# Helical minibinder design against regulator of microtubule dynamics protein 1

Oily side chains lie next to positive charges and hydroxyl groups at this site on regulator of microtubule dynamics protein 1 from Caenorhabditis elegans. The chemical problem was how to cover such a mixed surface, since excluding water is favorable for nonpolar groups but costly for polar ones.

Target sequence: MESFATSDKLFESREFVKGLEELKKRREDGEMTCDLLWRMCRFCHELSTTMSGEQRRKMLIEGRDYGLEAMDLDPSSFLAAKWTAIMFGLVVDQLPTKEKINDGGRLKDMLDKALELDPTDFALLHLRARFSYTIANLSWLERKAASMLYSEVPKATIDDALVDFKAAYNQNADWIENLLFLSKCHLAKKEKQQAREMLNKAIVLPAASSNDAQFVTECKSLLQKC

Starting minibinder: GVEIFLNEEKAERLREYLLSLSDEEAERAIRRILGSVTDDPRKQRRILRIFLEYYVEGGDFEDYRDAIRRVLSQ

Predicted complex (target, then binder):
Amino acid sequence: MESFATSDKLFESREFVKGLEELKKRREDGEMTCDLLWRMCRFCHELSTTMSGEQRRKMLIEGRDYGLEAMDLDPSSFLAAKWTAIMFGLVVDQLPTKEKINDGGRLKDMLDKALELDPTDFALLHLRARFSYTIANLSWLERKAASMLYSEVPKATIDDALVDFKAAYNQNADWIENLLFLSKCHLAKKEKQQAREMLNKAIVLPAASSNDAQFVTECKSLLQKC
Amino acid sequence: GVEIFLNEEKAERLREYLLSLSDEEAERAIRRILGSVTDDPRKQRRILRIFLEYYVEGGDFEDYRDAIRRVLSQ
């Protein structure tokens, strides 16, 4: 079906305001399909990258809610699962500690579901690896507090994170952020040679964004520990 | 004793000590320390909760100290 040709063209040309407005009109007119909703979620994601503060928070929540509704309509849609997991994770990052911990199990389930539908998506592999990395680095104090005050956090190890970071690397080897986190995992395991190899690769790649530049700076700092 | 939780300097040292241990060792140490303060498991849990909340979420030490004292006085 070609009913999304116009909005997909708007997405490709980076006209995100117009694209989201077009799809919102279709939704207001009663169209309720998974394919409409995950596209709205994806537009919200792109719009959020140019926003900050409360404006950004509201856009992330709007997109997350579209993604959740898309998943309710078609739980087997990879693109609905992907964009829902991405937006849910970004909303969780905005939450206070209590809600962040309470929603962590849901985020893990969404990442697992999306990766069952497509096990090769490097963005989702990296995201699940980051989830495992964060959990593996919790201190006893933080883990005990989370379980007593809020809810039980999933268990995860540095090896769990490494599996997913390596899988992401196999799909996209020239990704500075992923190389940085591979190196952090290797350093956590005292594997200095492997960390040095990842860091050396990362620092010679072109920094396409200010985020990439910050990652390269961190890579250079970590090389001094190798 | 109870001063481990009620004295700010000692409570901070307890926090640092627990962070220096493996997860298994920290769990055994805090259980032993709570047992030295009270033999009531419900009070031990409440003291641990107050301690963890203070050092993870922050707050006023006097409010934390008063909360511990209330648990022990019940």

All structures and outcomes here were predicted computationally, and none was tested by experiment. At each step, a script mutated the incumbent, meaning the best design so far, and the resulting prediction determined whether the change was expected to help or hurt relative to it. The binder had 74 residues, and every target residue mentioned below is numbered 97 or higher.

## The patch around target Trp140 and Leu141

Step 1 combined p.Leu18Lys and p.Val56Met, which together were expected to hurt. Binder Leu18 in helix 2 had rested against target Trp140, and Val56 in helix 4 against Ala145. The mutant could not be placed reliably on the target. A charge beside the indole ring or crowding by the longer methionine could have been responsible, but their effects could not be separated.

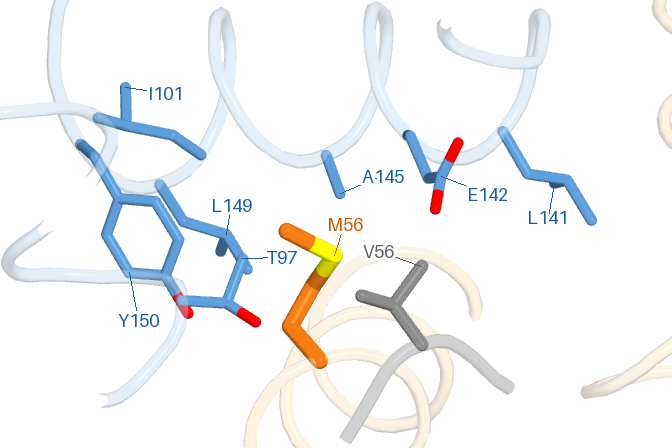
The p.Val56Met mutation, with the old side chain in gray, the new one in orange, and target residues including Leu141, Ala145 and Tyr150 in blue. Only one of the repeated predictions is pictured each time, with dashes for its possible hydrogen bonds; the text counts only contacts that most of the models share.

In step 2, p.Asp23Tyr with p.Leu48Met was also expected to hurt. Asp23 in binder helix 3 had touched target Trp140, while Leu48 in helix 4 had met Met148. No dependable binding arrangement emerged, so there were no new contacts to explain the result.

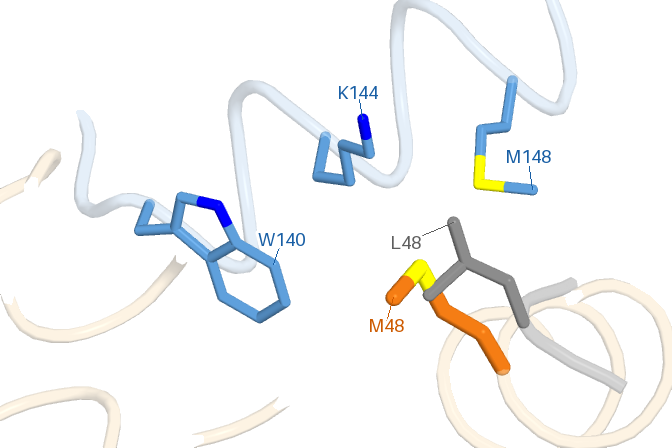
The p.Leu48Met mutation beside target Trp140, Lys144 and Met148.

Step 3 introduced p.Leu19Glu alone, and it was expected to help. Leu19 in helix 2 had only grazed target Ser139 and Leu141. Glutamate lay against both and hydrogen-bonded to Ser139, suggesting that this spot suited a polar tip on a short hydrocarbon stem. Elsewhere, binder Glu27 gained packing against Trp140, and Tyr55 against Leu141. This design became the incumbent.

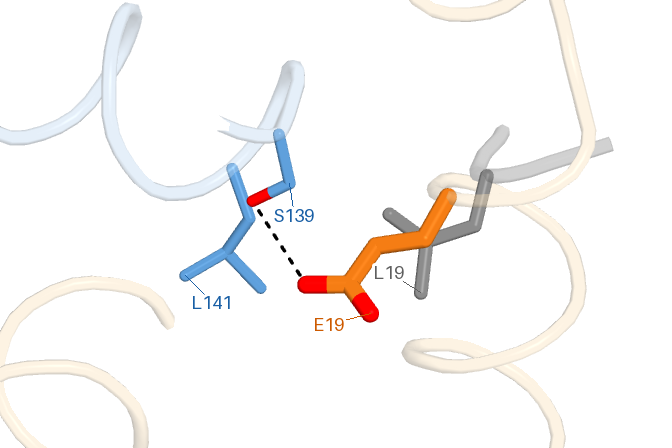
The p.Leu19Glu mutation with target Ser139 and Leu141.

The pairing of p.Asp23Val and p.Leu48Ile in step 4 was expected to hurt. In the incumbent, Asp23 touched target Trp140 and formed a salt bridge with Arg143. Valine touched both but could not pair with the charge. Ile48 kept Met148 and added Trp140, while the packing recently gained by Glu27 and Tyr55 disappeared. The missing salt bridge was a plausible cause, though it was not isolated.

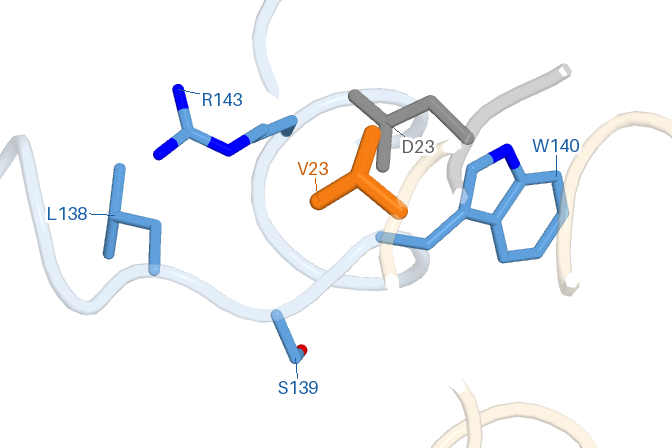
The p.Asp23Val mutation near target Leu138, Ser139, Trp140 and Arg143.

## The face of binder helix 4

Step 5, p.Leu52Ser, was expected to hurt. Binder Leu52 had nestled among target Leu141, Lys144, Ala145 and Met148, whereas serine reached only Ala145. Nearby contacts shifted too: Glu19 gained hydrogen bonds to the target backbone but stopped packing against Leu141, Glu27 lost its hydrogen bond to Trp140, and Arg49 left Leu149. The small polar side chain probably left the center of the interface underfilled.

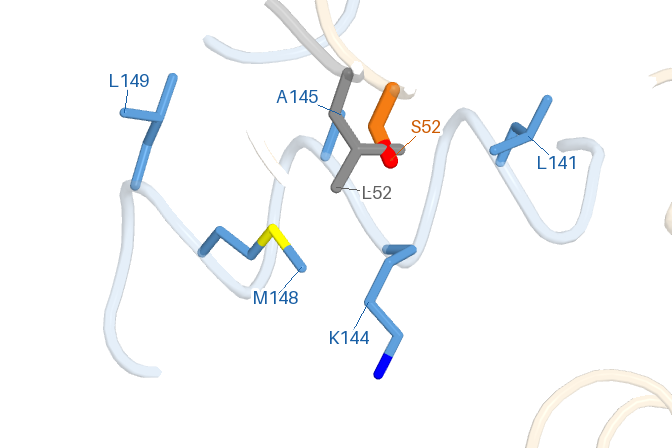
The p.Leu52Ser mutation among target Leu141, Lys144, Ala145, Met148 and Leu149.

Taken together, p.Arg45Gly, p.Leu48Gln and p.Glu53Trp in step 6 were expected to hurt. Position 45 still skimmed target Met148, and Gln48 still lay against it. Where Glu53 had touched only Leu149, tryptophan also reached Thr97, Lys98, Ile101, Ala145 and Tyr150. However, the hydrogen bonds from Glu27 to Trp140 and from Glu57 to Tyr150 were lost. Broader coverage apparently did not make up for those losses or for other costs, such as a flexible glycine within a helix.

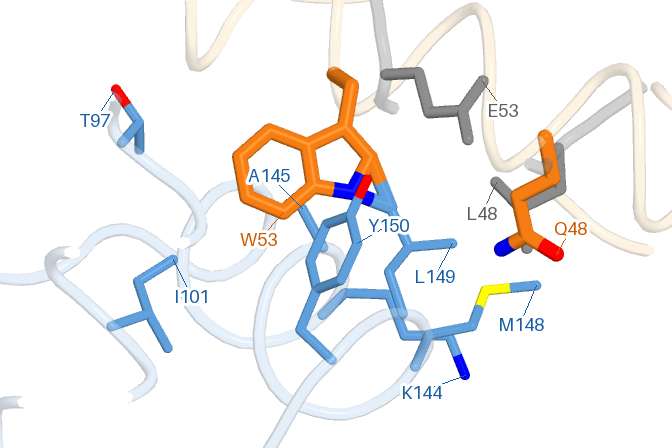
The p.Glu53Trp and p.Leu48Gln mutations with target residues including Thr97, Met148, Leu149 and Tyr150.

## Target Trp140, Lys144 and their neighbors

Step 7 brought p.Glu27Asp and p.Ala67Glu, a combination expected to help. In helix 3, Asp27 preserved the hydrogen bond to target Trp140 and the salt bridge to Lys144, while giving up glutamate's packing against both. Position 67 in helix 5 had no lasting target contact in either form. The shorter acid may have made the same polar links with less loss of flexibility, but an indirect benefit from Glu67 was also possible. Both mutations were carried forward.

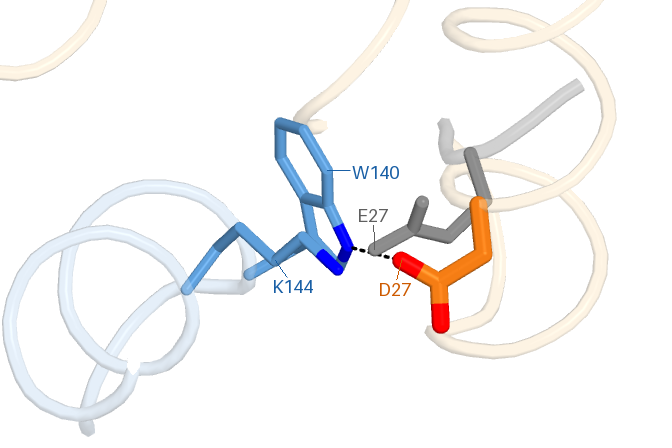
The p.Glu27Asp mutation beside target Trp140 and Lys144.

Little difference was expected from p.Ile30Trp in step 8, so the incumbent stood. Both side chains met target Trp140 from helix 3. Binder Phe51 gained contact with Leu141, but Leu52 lost Ala145 and Met148, and Arg49 lost its hydrogen bond to the Met148 backbone. The larger ring seemed merely to redistribute contacts.

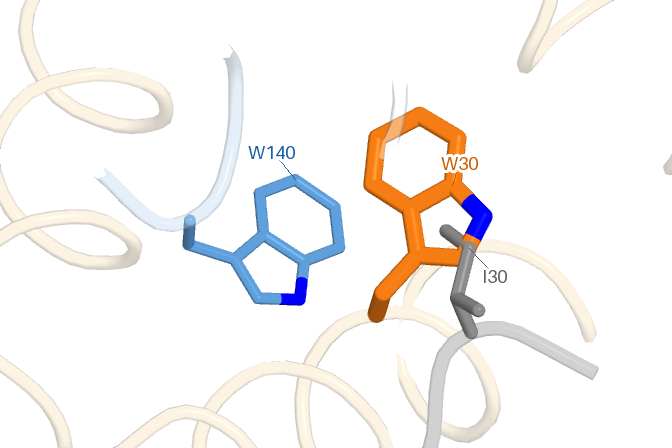
The p.Ile30Trp mutation next to target Trp140.

In step 9, p.Arg15Tyr and p.Leu52Ile were expected to hurt badly. Arg15 in helix 2 had leaned on target Leu141, and Leu52 on Trp140, Lys144, Ala145 and Met148. The mutant had no trustworthy placement. Isoleucine branches closer to the backbone than leucine and may have fitted poorly, although the tyrosine could also have been at fault.

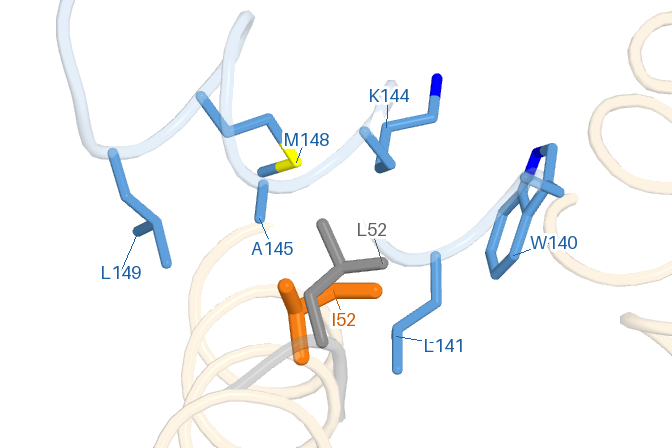
The p.Leu52Ile mutation with target residues including Trp140, Lys144, Ala145 and Met148.

Step 10 made p.Leu52Gln by itself, and this too was expected to hurt severely. With leucine's central packing removed, the binder's position became uncertain. Glutamine offers comparable bulk but ends in a polar amide. Together with the serine result, this suggested that position 52 needed hydrophobic character as well as size.

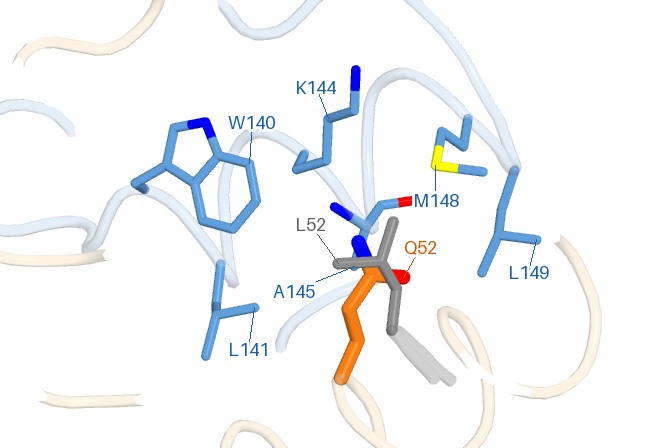
The p.Leu52Gln mutation amid target residues including Trp140, Leu141, Ala145 and Met148.

## The flanks at target Ser139, Leu149 and Tyr150

The mutations of step 11, p.Ala11Ser, p.Glu53Lys and p.Ser73Ala, were jointly expected to help. Positions 11 in helix 2 and 73 in helix 5 made no persistent contact with the target before or after. Lys53 only brushed target Leu149, against which glutamate had rested. The contacts did not explain the gain. All three mutations entered the incumbent.

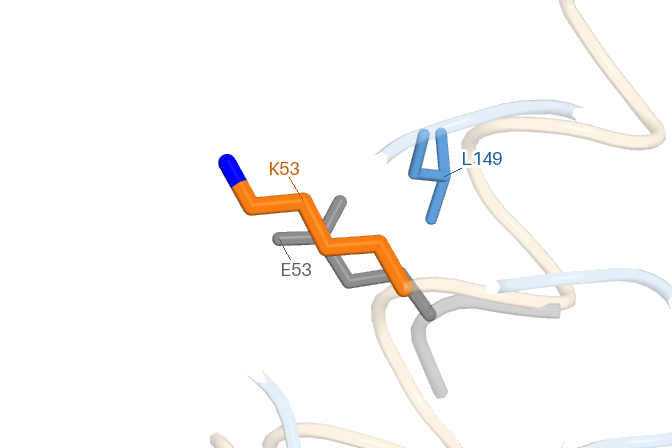
The p.Glu53Lys mutation near target Leu149.

Step 12 combined p.Asn7Asp, p.Glu19Asp and p.Leu48Phe, which were expected to be about neutral and were not retained. Binder loop position 7 stayed out of steady contact. Asp19 exchanged glutamate's contacts with target Ser139 and Leu141 for a hydrogen bond to the Leu141 backbone. Phe48 reached beyond Met148 to Trp140 and Lys144, while Leu52 lost Trp140 and Val56 lost Leu141. The gains and losses may have canceled.

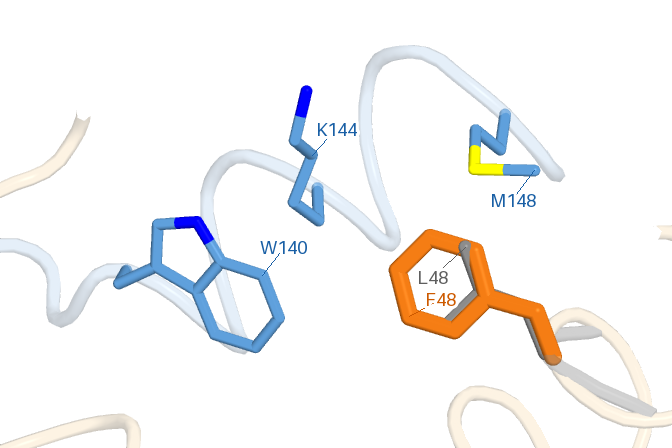
The p.Leu48Phe mutation with target Trp140, Lys144 and Met148.

At step 13, p.Arg49Trp, p.Lys53Leu and p.Glu57Asp, all in helix 4, were expected to hurt. Trp49 kept contact with target Met148 and Leu149 and added Lys98 and Ala145, but lacked arginine's hydrogen bond to the Met148 backbone. Leu53 met Lys98 instead of grazing Leu149. Asp57 lost glutamate's hydrogen bond and packing with Tyr150 and sat near the like-charged Glu99. Extra nonpolar contact seemed a poor trade for specific polar links.

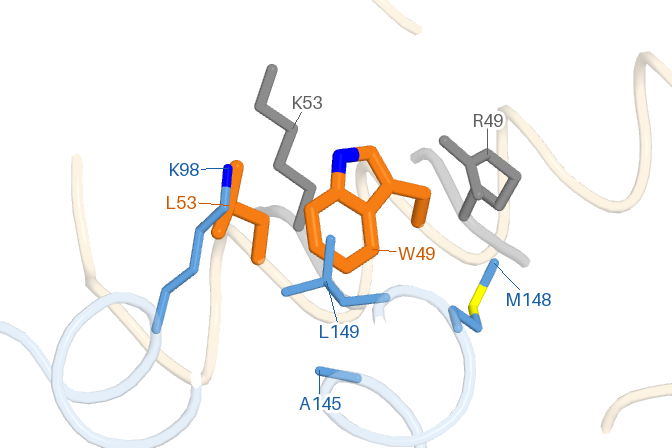
The p.Arg49Trp and p.Lys53Leu mutations near target Lys98, Ala145, Met148 and Leu149.

Step 14 paired p.Glu19Tyr with p.Lys53Trp and was expected to hurt greatly. Glu19 had hydrogen-bonded to target Ser139 and lain against Leu141, whereas Lys53 had hardly reached Leu149. No reliable complex was obtained. Losing the acid at position 19 may have mattered, as may the bulk of either ring.

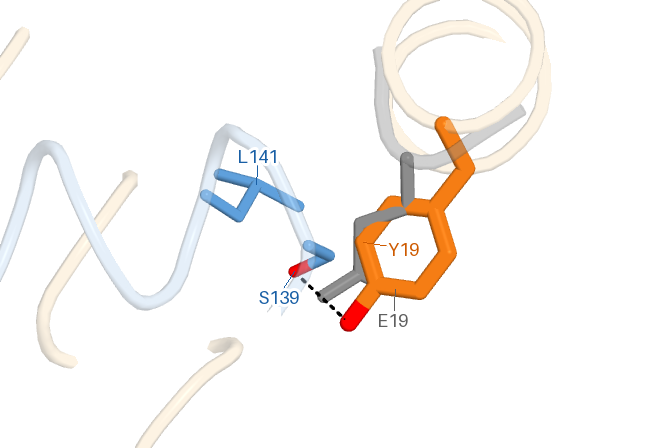
The p.Glu19Tyr mutation beside target Ser139 and Leu141.

On its own, p.Glu57Gln in step 15 was expected to hurt sharply. Glu57 had lain against target Tyr150 and hydrogen-bonded to it, but glutamine touched Lys98 instead. Val56 also lost Tyr150, Arg49 lost its bond to the Met148 backbone, and Glu19 no longer packed against Ser139. Since the amide is nearly the same size as the acid, the carboxylate, a stronger hydrogen-bond acceptor, probably helped orient the whole binder.

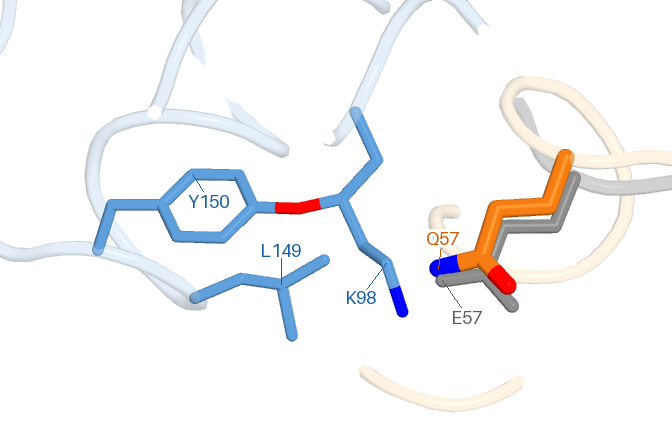
The p.Glu57Gln mutation with target Lys98, Leu149 and Tyr150.

Step 16 introduced p.Arg46Glu, p.Lys53Glu and p.Tyr55Phe in helix 4, with no appreciable effect expected, and the incumbent remained. Position 46 had no stable target partner either way, Glu53 restored fuller contact with Leu149, and Phe55 met Leu141 as tyrosine had. Leu52 gained Leu149, but Arg49 lost its backbone bond, Val56 lost Tyr150, and binder Arg31 approached the positive Lys144. In this combination, both the Tyr55 hydroxyl and the Arg49 bond appeared dispensable.

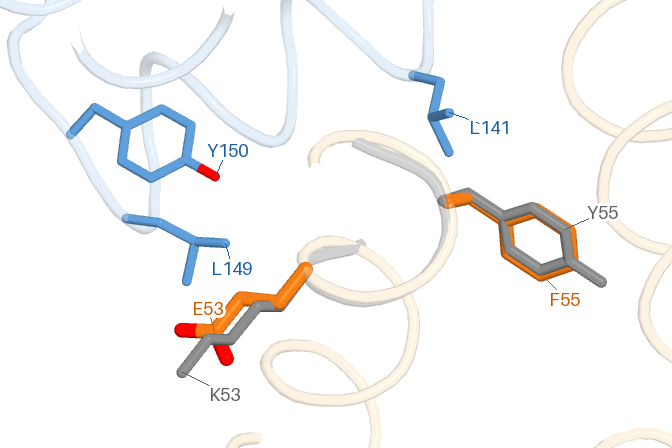
The p.Lys53Glu and p.Tyr55Phe mutations near target Leu141, Leu149 and Tyr150.

## The binder's collar around target Trp140 and Leu141

In step 17, the set of p.Arg15Val, p.Glu19Phe and p.Phe51Arg was expected to hurt heavily. All three original residues had bordered target Leu141, Phe51 only lightly, and Glu19 had also bonded to Ser139. The new arrangement was too uncertain to interpret. Removing that bond or putting a charge near the leucine could have contributed.

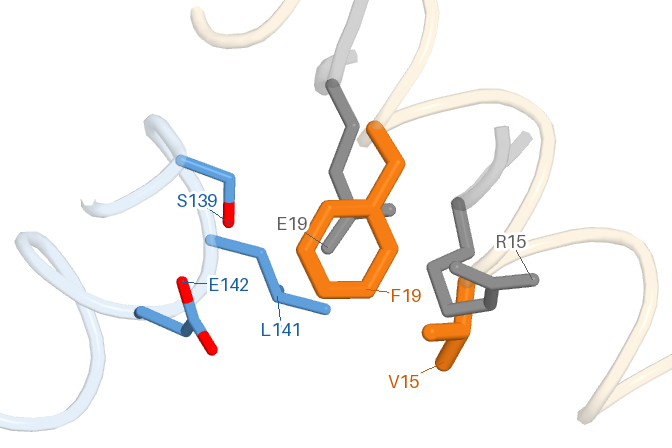
The p.Glu19Phe and p.Arg15Val mutations with target Ser139, Leu141 and Glu142.

The combination of p.Gly1Ser and p.Glu19Asp in step 18 was expected neither to help nor to hurt, and was not kept. The binder's first residue had no consistent target contact in either form. Asp19 again bonded to the Leu141 backbone in place of Ser139, and Leu52 lost contact with Leu141. Either acid therefore seemed acceptable at position 19, each finding its own partner.

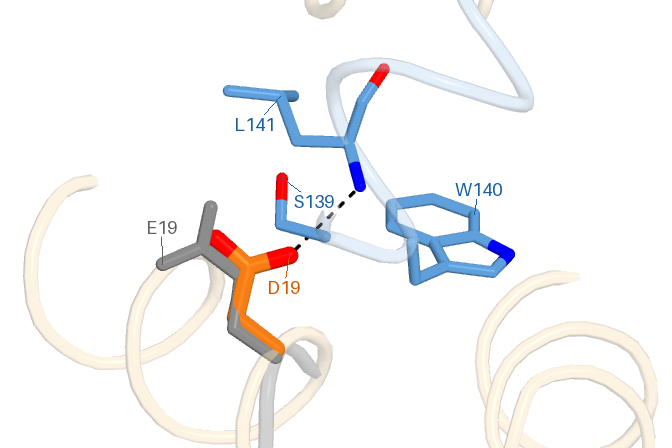
The p.Glu19Asp mutation beside target Ser139, Trp140 and Leu141.

Step 19, p.Ala26Phe with p.Tyr55His, was expected to hurt severely. Ala26 in helix 3 had sat against target Trp140, and Tyr55 in helix 4 against Leu141. The prediction gave no convincing placement for the mutant. Phenylalanine may have crowded the indole, or the more polar histidine may have covered the leucine poorly.

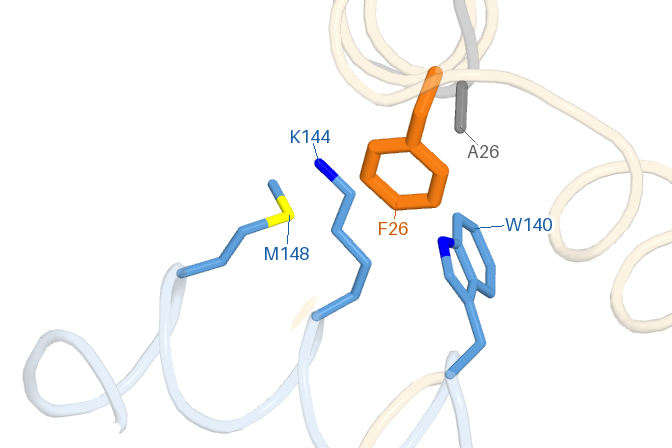
The p.Ala26Phe mutation near target Trp140, Lys144 and Met148, with the old binder laid onto the new pose.

## The whole interface

The best design overall was the incumbent from step 11, carrying p.Ala11Ser, p.Leu19Glu, p.Glu27Asp, p.Glu53Lys, p.Ala67Glu and p.Ser73Ala. It was predicted to be far better than the starting design, with moderate confidence in its modelled interface.

Final sequence: GVEIFLNEEKSERLREYLESLSDEEADRAIRRILGSVTDDPRKQRRILRIFLKYYVEGGDFEDYRDEIRRVLAQ

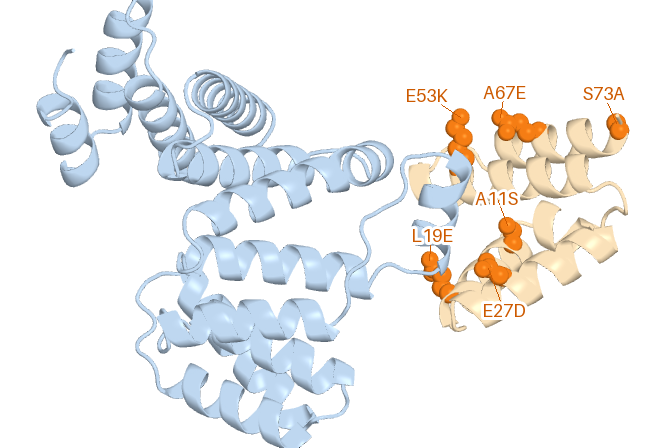
The whole final complex, with the target in pale blue, the binder in pale orange, and side chains that differ from the start as orange spheres.

The predictions favored a closely fitted nonpolar center, with binder Leu52 meeting target Trp140, Leu141, Lys144, Ala145 and Met148. Around it, binder Leu18, Ala26 and Ile30 cradled Trp140, while Arg15, Tyr55 and Val56 covered Leu141, and Leu48 and Arg49 lay against Met148. Larger aromatic side chains at positions 30 and 48 appeared tolerable but brought no evident gain.

At the rim, the predictions favored acids with specific partners. The clearest cases, each supported by a single mutation, were binder Glu57 with target Tyr150 and binder Glu19 with target Ser139, although aspartate seemed to serve at position 19 as well. Asp23 and Asp27 paired with target Arg143 and Lys144, respectively, with support only from combined mutations.

The predictions argued most directly against a polar residue at position 52 and against replacing the acid at 57 with an amide. More tentatively, because other mutations accompanied them, they disfavored isoleucine at 52, aromatic rings at 19 or 26, removing the acid at 23, and bulky substitutions at 49 or 53 that widened contact while polar links were lost.